# Nanobody variants against a TIGR04076 family repeat protein

The target was a repeat protein (TIGR04076 family) from Alphaproteobacteria.

Target sequence: MTIPNRPPISDCEIHAVVTRSFHCANHIRVGETFVFDIEGRLLPHRSSANLCLGIVAKLQPALLLAQDRIAEGLHPISANFHTFDCFDTGIDHGGTGKVYVEMVLVDPRTGERVEPWPQSE

Starting nanobody, numbered sequentially along the chain: EVQLVESGGGLVQPGGSLTLSCAASGFTFRITNMAWYRQAPGKKRELVAFITYVDSTEYMDSVKGRFTISRDNAKNSVYLQMNSLRAEDTAVYYCAAAGSLTRVSSWGQGTLVTVSS

Computed backbone of the complex, before any changes:
């Protein structure tokens, strides 16, 4: 099976886009991003969000899953596990704030989101 | 150069509907967050609706359930569907390209929406 008209995965980036933010102490705002290369390295100069270990640490399992999925010929971003929240429990549960992100695969040359591709089986 | 061109404004009766459109060019639309703002006479410009490039949305409280923001990446366009319009929705509506919910990088020229009986 070939995946026609797709960029090589090695050229793509993983974007974690902030979709909701409530009282975040690190001032992370909706629309900001954490950008990773395909090997899971954070690219700070391509990221617009302040670094926050509370959210970045929650992304580590998804970044490992992406590498395992690539090894199996799958799209790196899981359809079931691509949205995350930070470690903070949120104001309603004794925390201080809450941030949510969604992960997508992006071709940085065109800005195109690389959508999941069909599998042969 | 960045261009944002709004259309669809006009005069409408309370309870009516309008669809605003914004055609965008001069930047990579597919990875740019988009927003609609509005400004009534004598008031500050305020966020109405925001849409990220992963299609998540935020709305000001007074328009939730009545207004819907959407985008069409194939047409480099963003839309605002406005239903159940009220007199207080009267304003100039601006399309915006945004880096975040609080940071706008580019503004359109605006389109006037008037809601009056």
């Amino acid at each position: 099976m070939t995946i026609p008209n797709r960029p090589p995965i090695s050229d793509c980036e993983i974007h974690a886009v902030v979709t909701r933010s409530f009282h975040c102490a690190n001032h992370i705002r909706v629309g900001e991003t954490f950008v990773f290369d395909i090997e899971g390295r954070l690219l700070p100069h391509r990221s617009s969000a302040n670094l926050c270990l509370g959210i970045v640490a929650k992304l580590q399992p998804a970044l490992l899953l992406a590498q395992d999925r690539i090894a199996e010929g799958l799209h790196p971003i899981s359809a079931n596990f691509h949205t995350f929240d930070c470690f903070d429990t949120g104001i309603d549960h004794g925390g201080t704030g809450k941030v949510y992100v969604e992960m997508v695969l992006v071709d940085p040359r065109t800005g195109e989101r690389v959508e999941p591709w069909p599998q042969s089986e | 150069e960045v261009q944002l061109v709004e259309s669809g404004g006009g005069l409408v009766q309370p309870g009516g509907s309008l669809t605003l459109s914004c055609a965008a060019s001069g930047f990579t639309f597919r990875i740019t967050n988009m927003a609609w703002y509005r400004q009534a006479p004598g008031k500050k410009r305020e966020l109405v609706a925001f849409i990220t490039y992963v299609d998540s949305t935020e709305y000001m409280d007074s328009v939730k359930g009545r207004f819907t923001i959407s985008r069409d990446n194939a047409k480099n366009s963003v839309y605002l569907q406005m239903n159940s319009l009220r007199a207080e929705d009267t304003a100039v509506y601006y399309c915006a390209a945004a880096g975040s919910l609080t940071r706008v990088s580019s503004w359109g020229q605006g389109t006037l929406v008037t809601v009056s009986s």

Every binding outcome here came from scoring a predicted structure, so structures and outcomes alike were computed rather than measured.

## Step 1: F50Q

In short, F50Q sent predicted binding steeply downward. The binder's Phe50, in CDR2, had rested against target Val30 and Gly31, and with glutamine there was no reliable pose. A flexible, polar amide was probably a poor substitute for the ring on this nonpolar patch.

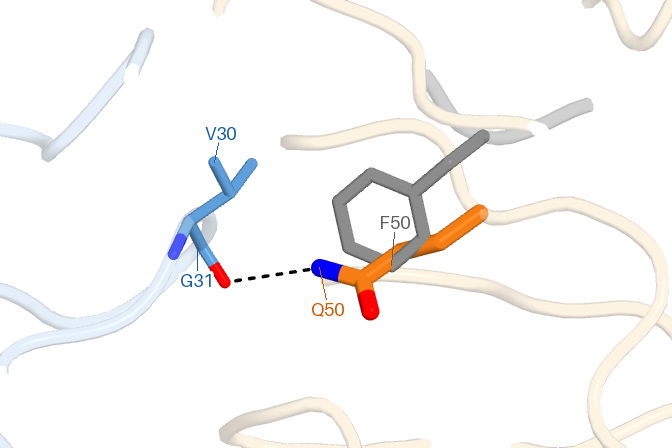
F50Q beside target Val30 and Gly31, with the old side chain gray, the new one orange and target residues blue. Each close-up shows one of several predicted models, with close polar atoms joined by dashes; some don't hold up in repeat predictions, and the text doesn't count them.

## Step 2: T102N

The T102N variant's predicted grip was looser than before. Thr102 in the binder's CDR3 had leaned on target Arg29 and hydrogen-bonded to it. Asparagine can also form hydrogen bonds, so threonine's branched shape may have mattered, but the variant's placement was too uncertain to tell.

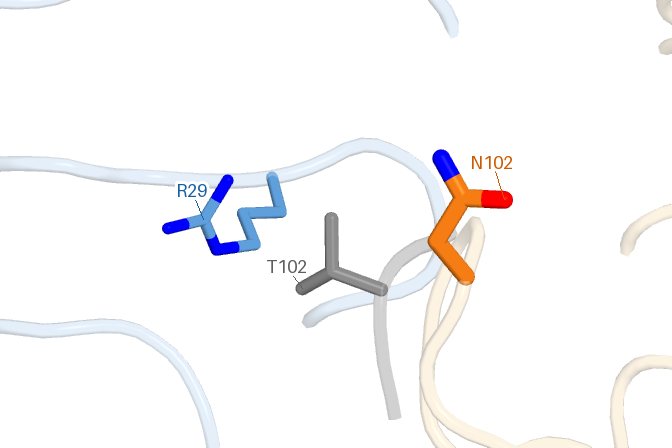
T102N next to target Arg29.

## Step 3: F50Y+Y53F

With F50Y+Y53F, the binder fell far short of the working design in predicted binding. Besides the ring at 50, this altered CDR2's Tyr53, which had hydrogen-bonded to target His15, covered Val17 and Thr33, and made a backbone hydrogen bond with Arg113. One ring gained a hydroxyl as the other lost one, and no dependable pose emerged, so neither change could be blamed alone.

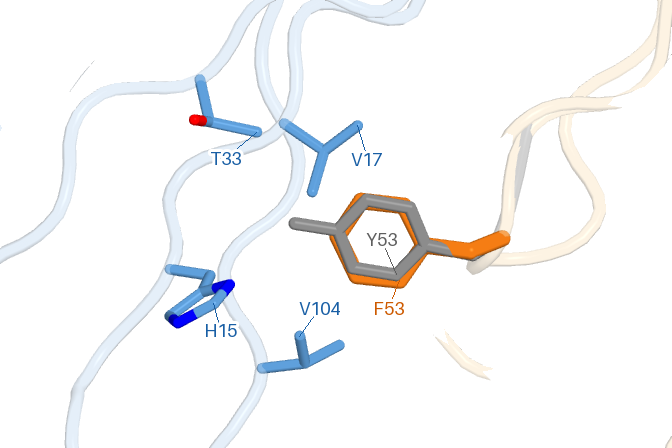
Y53F overlaid on the earlier design's pose, near target His15, Val17 and Thr33.

## Step 4: S56H

The S56H variant was predicted to bind far worse. Ser56 in CDR2 had sat against target Thr19, on a strand. The variant could not be placed with confidence, perhaps because an imidazole needed more room than that spot offered. The starting sequence remained the working design.

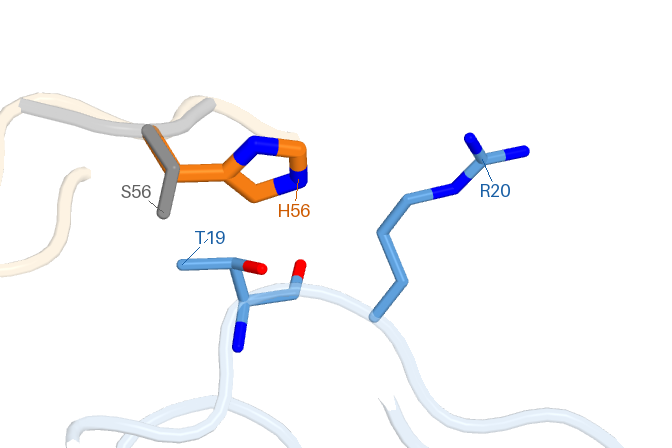
S56H alongside target Thr19 and Arg20.

## Step 5: R30G

Introducing R30G improved predicted binding, and it entered the working design. Arg30 in CDR1 had lain against target Gly111 and Glu112, whereas glycine only grazed Gly111 and Arg113. The gain came next door, where the binder's Ile31 picked up contact with target Val106 and a backbone-to-backbone hydrogen bond with Gly111. Losing the long side chain, or gaining glycine's flexibility, plausibly let the loop settle closer.

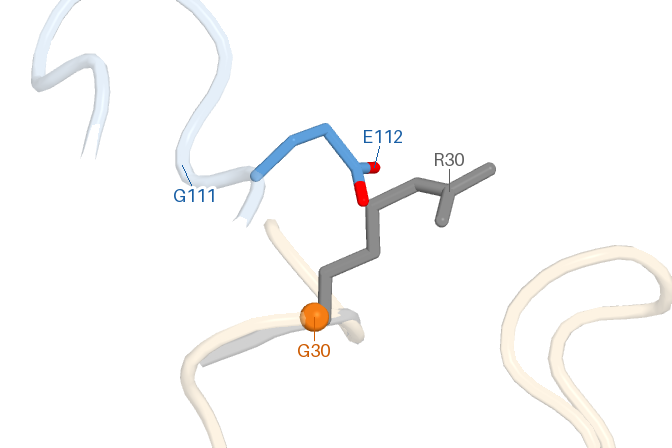
R30G with target Gly111 and Glu112.

## Step 6: Y53A+V54A

When it came to Y53A+V54A, predicted binding got much worse. The binder's Val54 had nestled against target Val17, Glu102 and Val104, sharing Val17 with its neighbor Tyr53. Trimming both to methyl groups left no trustworthy pose, presumably because too little remained to cover the target's strands.

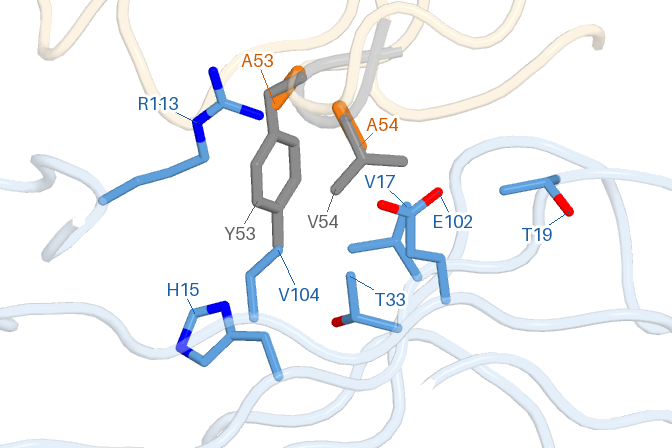
Y53A+V54A overlaid on the earlier design's pose, facing target His15, Val17, Glu102 and Val104.

## Step 7: Y53F+G99A

For Y53F+G99A, the direction of predicted binding was downward. Phe53 contacted target Val17 and Arg113 but lacked tyrosine's hydrogen bonds and its contact with Thr33. In CDR3, Ala99 skimmed target Gly31 and Glu32 just as glycine had. That made the missing hydroxyl the likelier cause, although the pair did not isolate it.

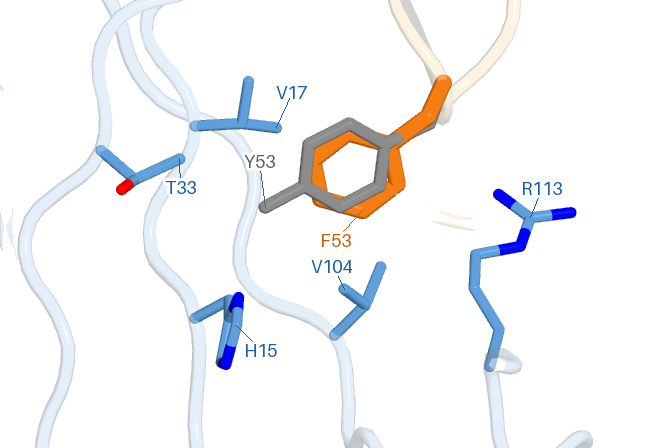
Y53F among target His15, Val17, Thr33 and Arg113.

## Step 8: S100Y+L101I

The S100Y+L101I variant had a looser modelled grip. The binder's Ser100 had touched target Glu32; tyrosine also reached Gly31 and Arg29, hydrogen-bonding to the latter. Ile101 preserved leucine's packing and backbone hydrogen bond with target Val30. However, the binder's Thr102 lost its hold on Arg29 entirely, suggesting that the new ring displaced a useful neighbor.

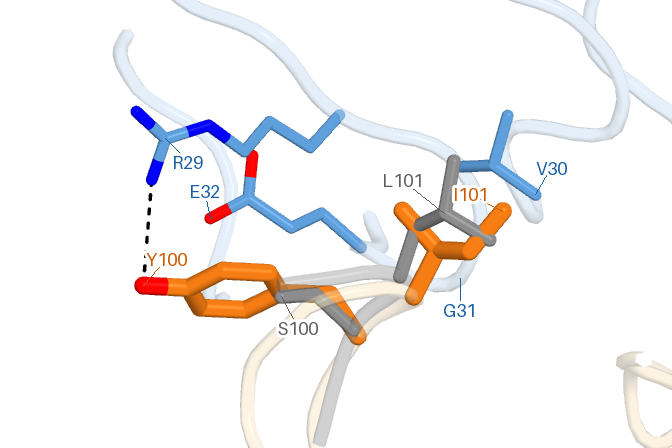
S100Y+L101I beside target Arg29, Val30, Gly31 and Glu32.

## Step 9: Y53L+G99N

With Y53L+G99N, the binder was computed to underperform the working design. Like phenylalanine, Leu53 met target Val17 and Arg113 without tyrosine's hydrogen bonds, while Asn99 hardly reached target Gly31 and Glu32. This again suggested that hydrophobic bulk did only part of Tyr53's job.

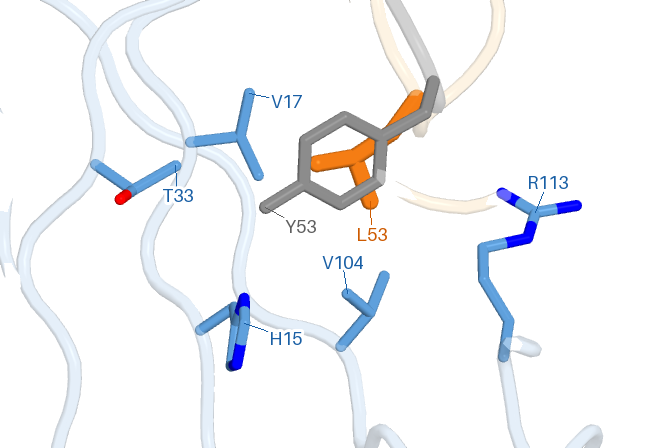
Y53L near target His15, Val17, Thr33 and Arg113.

## Step 10: G99H+S100M

The G99H+S100M variant was expected to bind much worse. Two small CDR3 residues near target Gly31 and Glu32 became large together, and no convincing pose resulted. Crowding was a reasonable guess, though either change could have caused it.

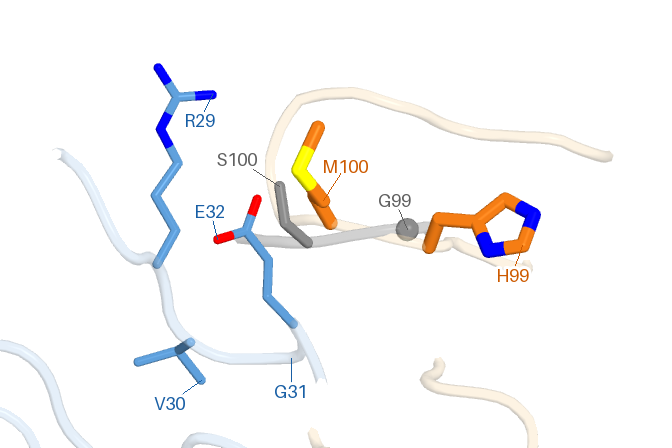
G99H+S100M along target Arg29, Val30, Gly31 and Glu32.

## Step 11: S100W

Introducing S100W brought a large decline in predicted binding. Replacing only the serine that lay against target Glu32 was enough to leave the binder's placement uncertain. The indole was probably too bulky for the way CDR3 sat on the target.

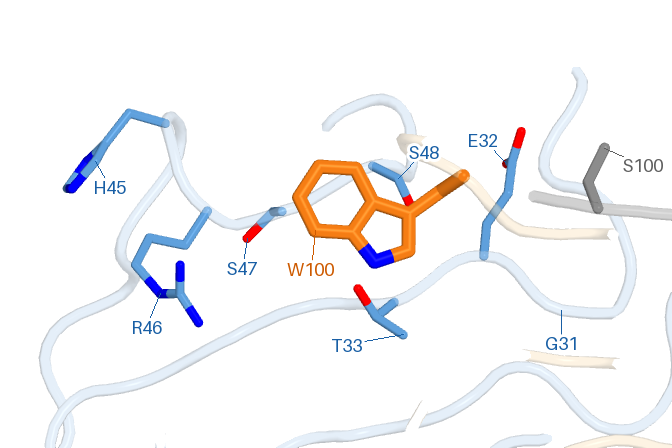
S100W overlaid on the earlier design's pose, near target Gly31 to Thr33 and His45 to Ser48.

## Step 12: T28S+G99I

As for T28S+G99I, predicted binding got better, and both changes were carried forward. Ser28 in CDR1 kept threonine's contact with target Gly111. Ile99 brushed target Gly31 and Glu32, as glycine had, and now Ser48 too.

Elsewhere, the binder's Arg103 gained a salt bridge to target Glu32, while its Thr102 lost the hydrogen bond to target Arg29. Isoleucine may have reshaped CDR3 in favor of that trade, but neither change was tested alone.

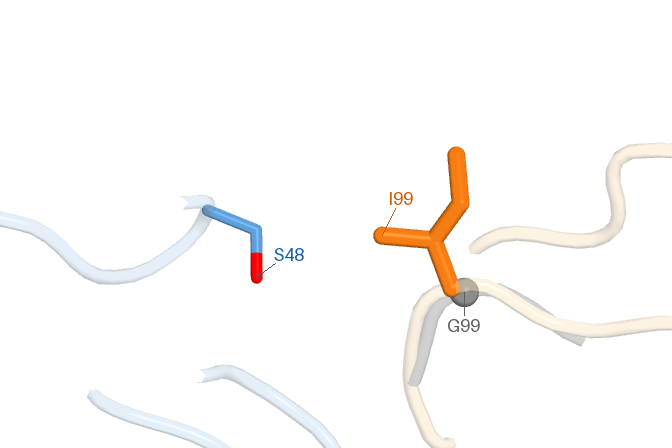
G99I with target Ser48.

## Step 13: E58D

In short, E58D moved predicted binding in no clear direction, and the working design kept Glu58. This CDR2 residue had made only glancing contact with target Thr19, Arg20 and Val30, and the shorter aspartate made none consistently. Apparently there was little to lose.

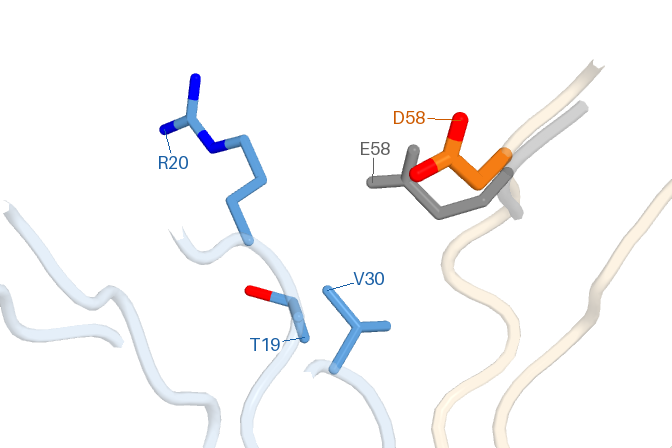
E58D near target Thr19, Arg20 and Val30.

## Step 14: I31Y

The I31Y variant's predicted hold was looser than before. The binder's Ile31 had fitted against target Val106, Gly111 and Glu112; tyrosine kept the first two but exchanged Glu112 for Pro108. A compact aliphatic side chain seemed to suit this spot better than a long, flat ring.

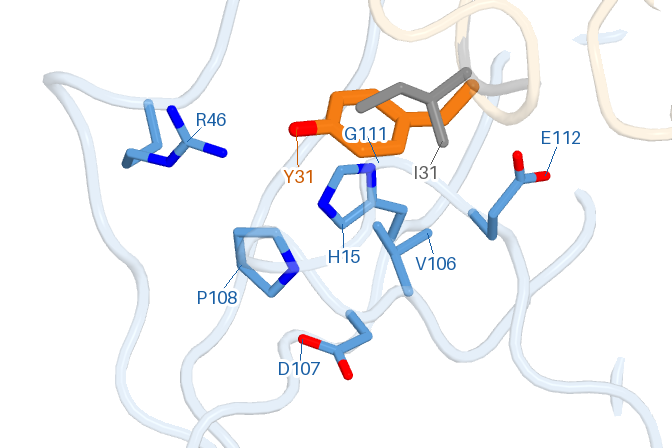
I31Y among target Val106, Pro108, Gly111 and Glu112.

## Step 15: L101T

With L101T, the binder outperformed the working design in predicted binding and replaced it. Like leucine, Thr101 rested on target Val30 and shared a backbone-to-backbone hydrogen bond with it, so the contacts did not explain the gain.

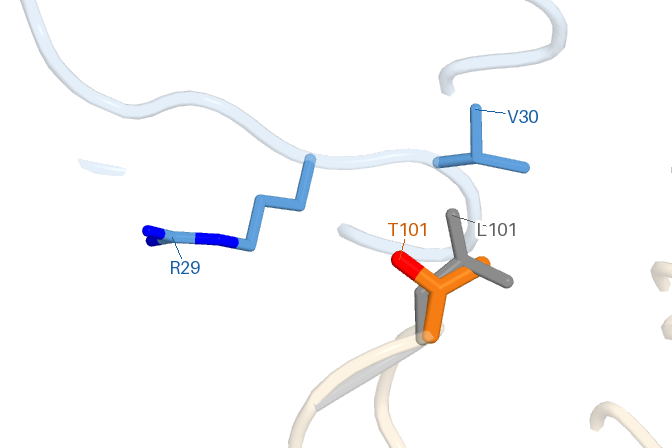
L101T beside target Arg29 and Val30.

## Step 16: T101V

The T101V variant was predicted to bind about as well, and Thr101 stayed. Valine made the same contacts with target Val30. Since it has roughly threonine's shape without the hydroxyl, the advantage over leucine probably came from being small and beta-branched rather than from polarity.

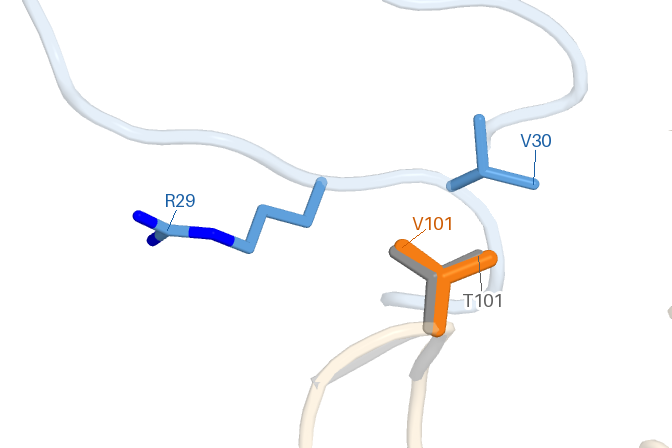
T101V beside target Arg29 and Val30.

## Step 17: Y53D+V54N

Introducing Y53D+V54N caused a steep decline in predicted binding. No reliable pose survived the loss of the CDR2 pair that had covered target Val17 and Val104. Aspartate and asparagine are costly to strip of water, and those valines likely offered little in return.

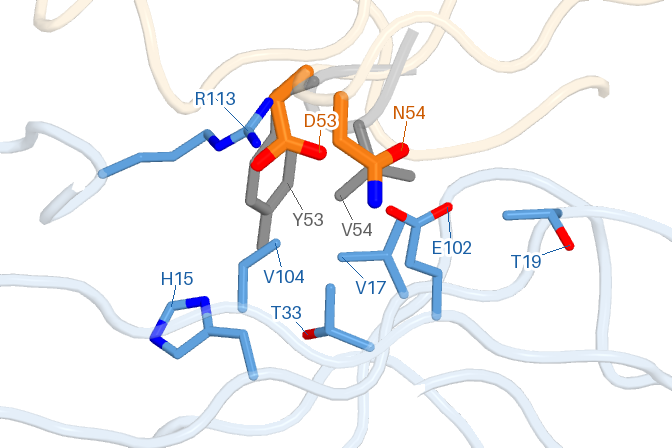
Y53D+V54N overlaid on the earlier design's pose, facing target His15, Val17, Glu102 and Val104.

## Step 18: S100I

When it came to S100I, predicted binding got far worse. Isoleucine kept serine's contact with target Glu32 and added Arg29, but the binder's Thr101 lost its backbone hydrogen bond to target Val30. Binder Ile31 and Thr52 also came away from target Glu112 and Val17, respectively. Losses in all three CDRs suggested that the extra bulk had shifted the whole nanobody.

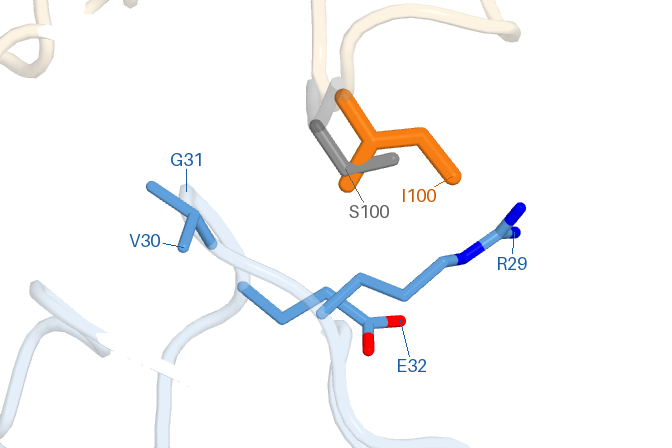
S100I with target Arg29, Val30, Gly31 and Glu32.

## The final design and what the predictions favored

The best design was T28S+R30G+G99I+L101T, with a confidently modelled interface and far better predicted binding than the start.

Final sequence: EVQLVESGGGLVQPGGSLTLSCAASGFSFGITNMAWYRQAPGKKRELVAFITYVDSTEYMDSVKGRFTISRDNAKNSVYLQMNSLRAEDTAVYYCAAAISTTRVSSWGQGTLVTVSS

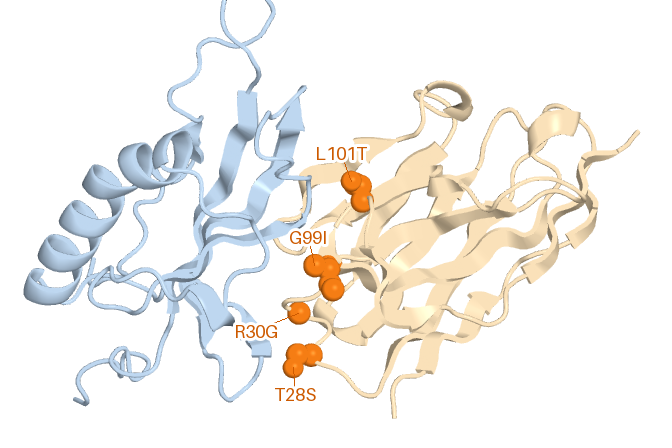
The whole final complex, with the target pale blue, the binder pale orange and the side chains that differ from the start as orange spheres.

On the target's strands, the predictions favored a CDR2 combining nonpolar packing with well-placed polar groups. Binder Phe50 covered target Gly31 and the adjoining Val30, Tyr53 supplied a ring for target Val17 and a hydrogen bond for His15, and Val54 met target Val17 and Val104. Beside them, the binder had a small Ser56 against target Thr19 and an acidic Asp55, never varied, paired with target Arg113.

In CDR1, they favored glycine at 30 and isoleucine at 31, close to target Val106 and Gly111. In CDR3, they favored serine at 100, threonine or valine at 101 with its backbone bonded to target Val30, and threonine at 102 against target Arg29. Ser28 and Ile99 were favored as a pair, accompanied by the salt bridge from binder Arg103 to target Glu32.

The binder changes to avoid, by these predictions, were glutamine at 50, replacing Tyr53, making 53 and 54 both tiny or both polar, placing a ring at 31 or 56, and enlarging Ser100, even when the bigger residue made new contacts of its own.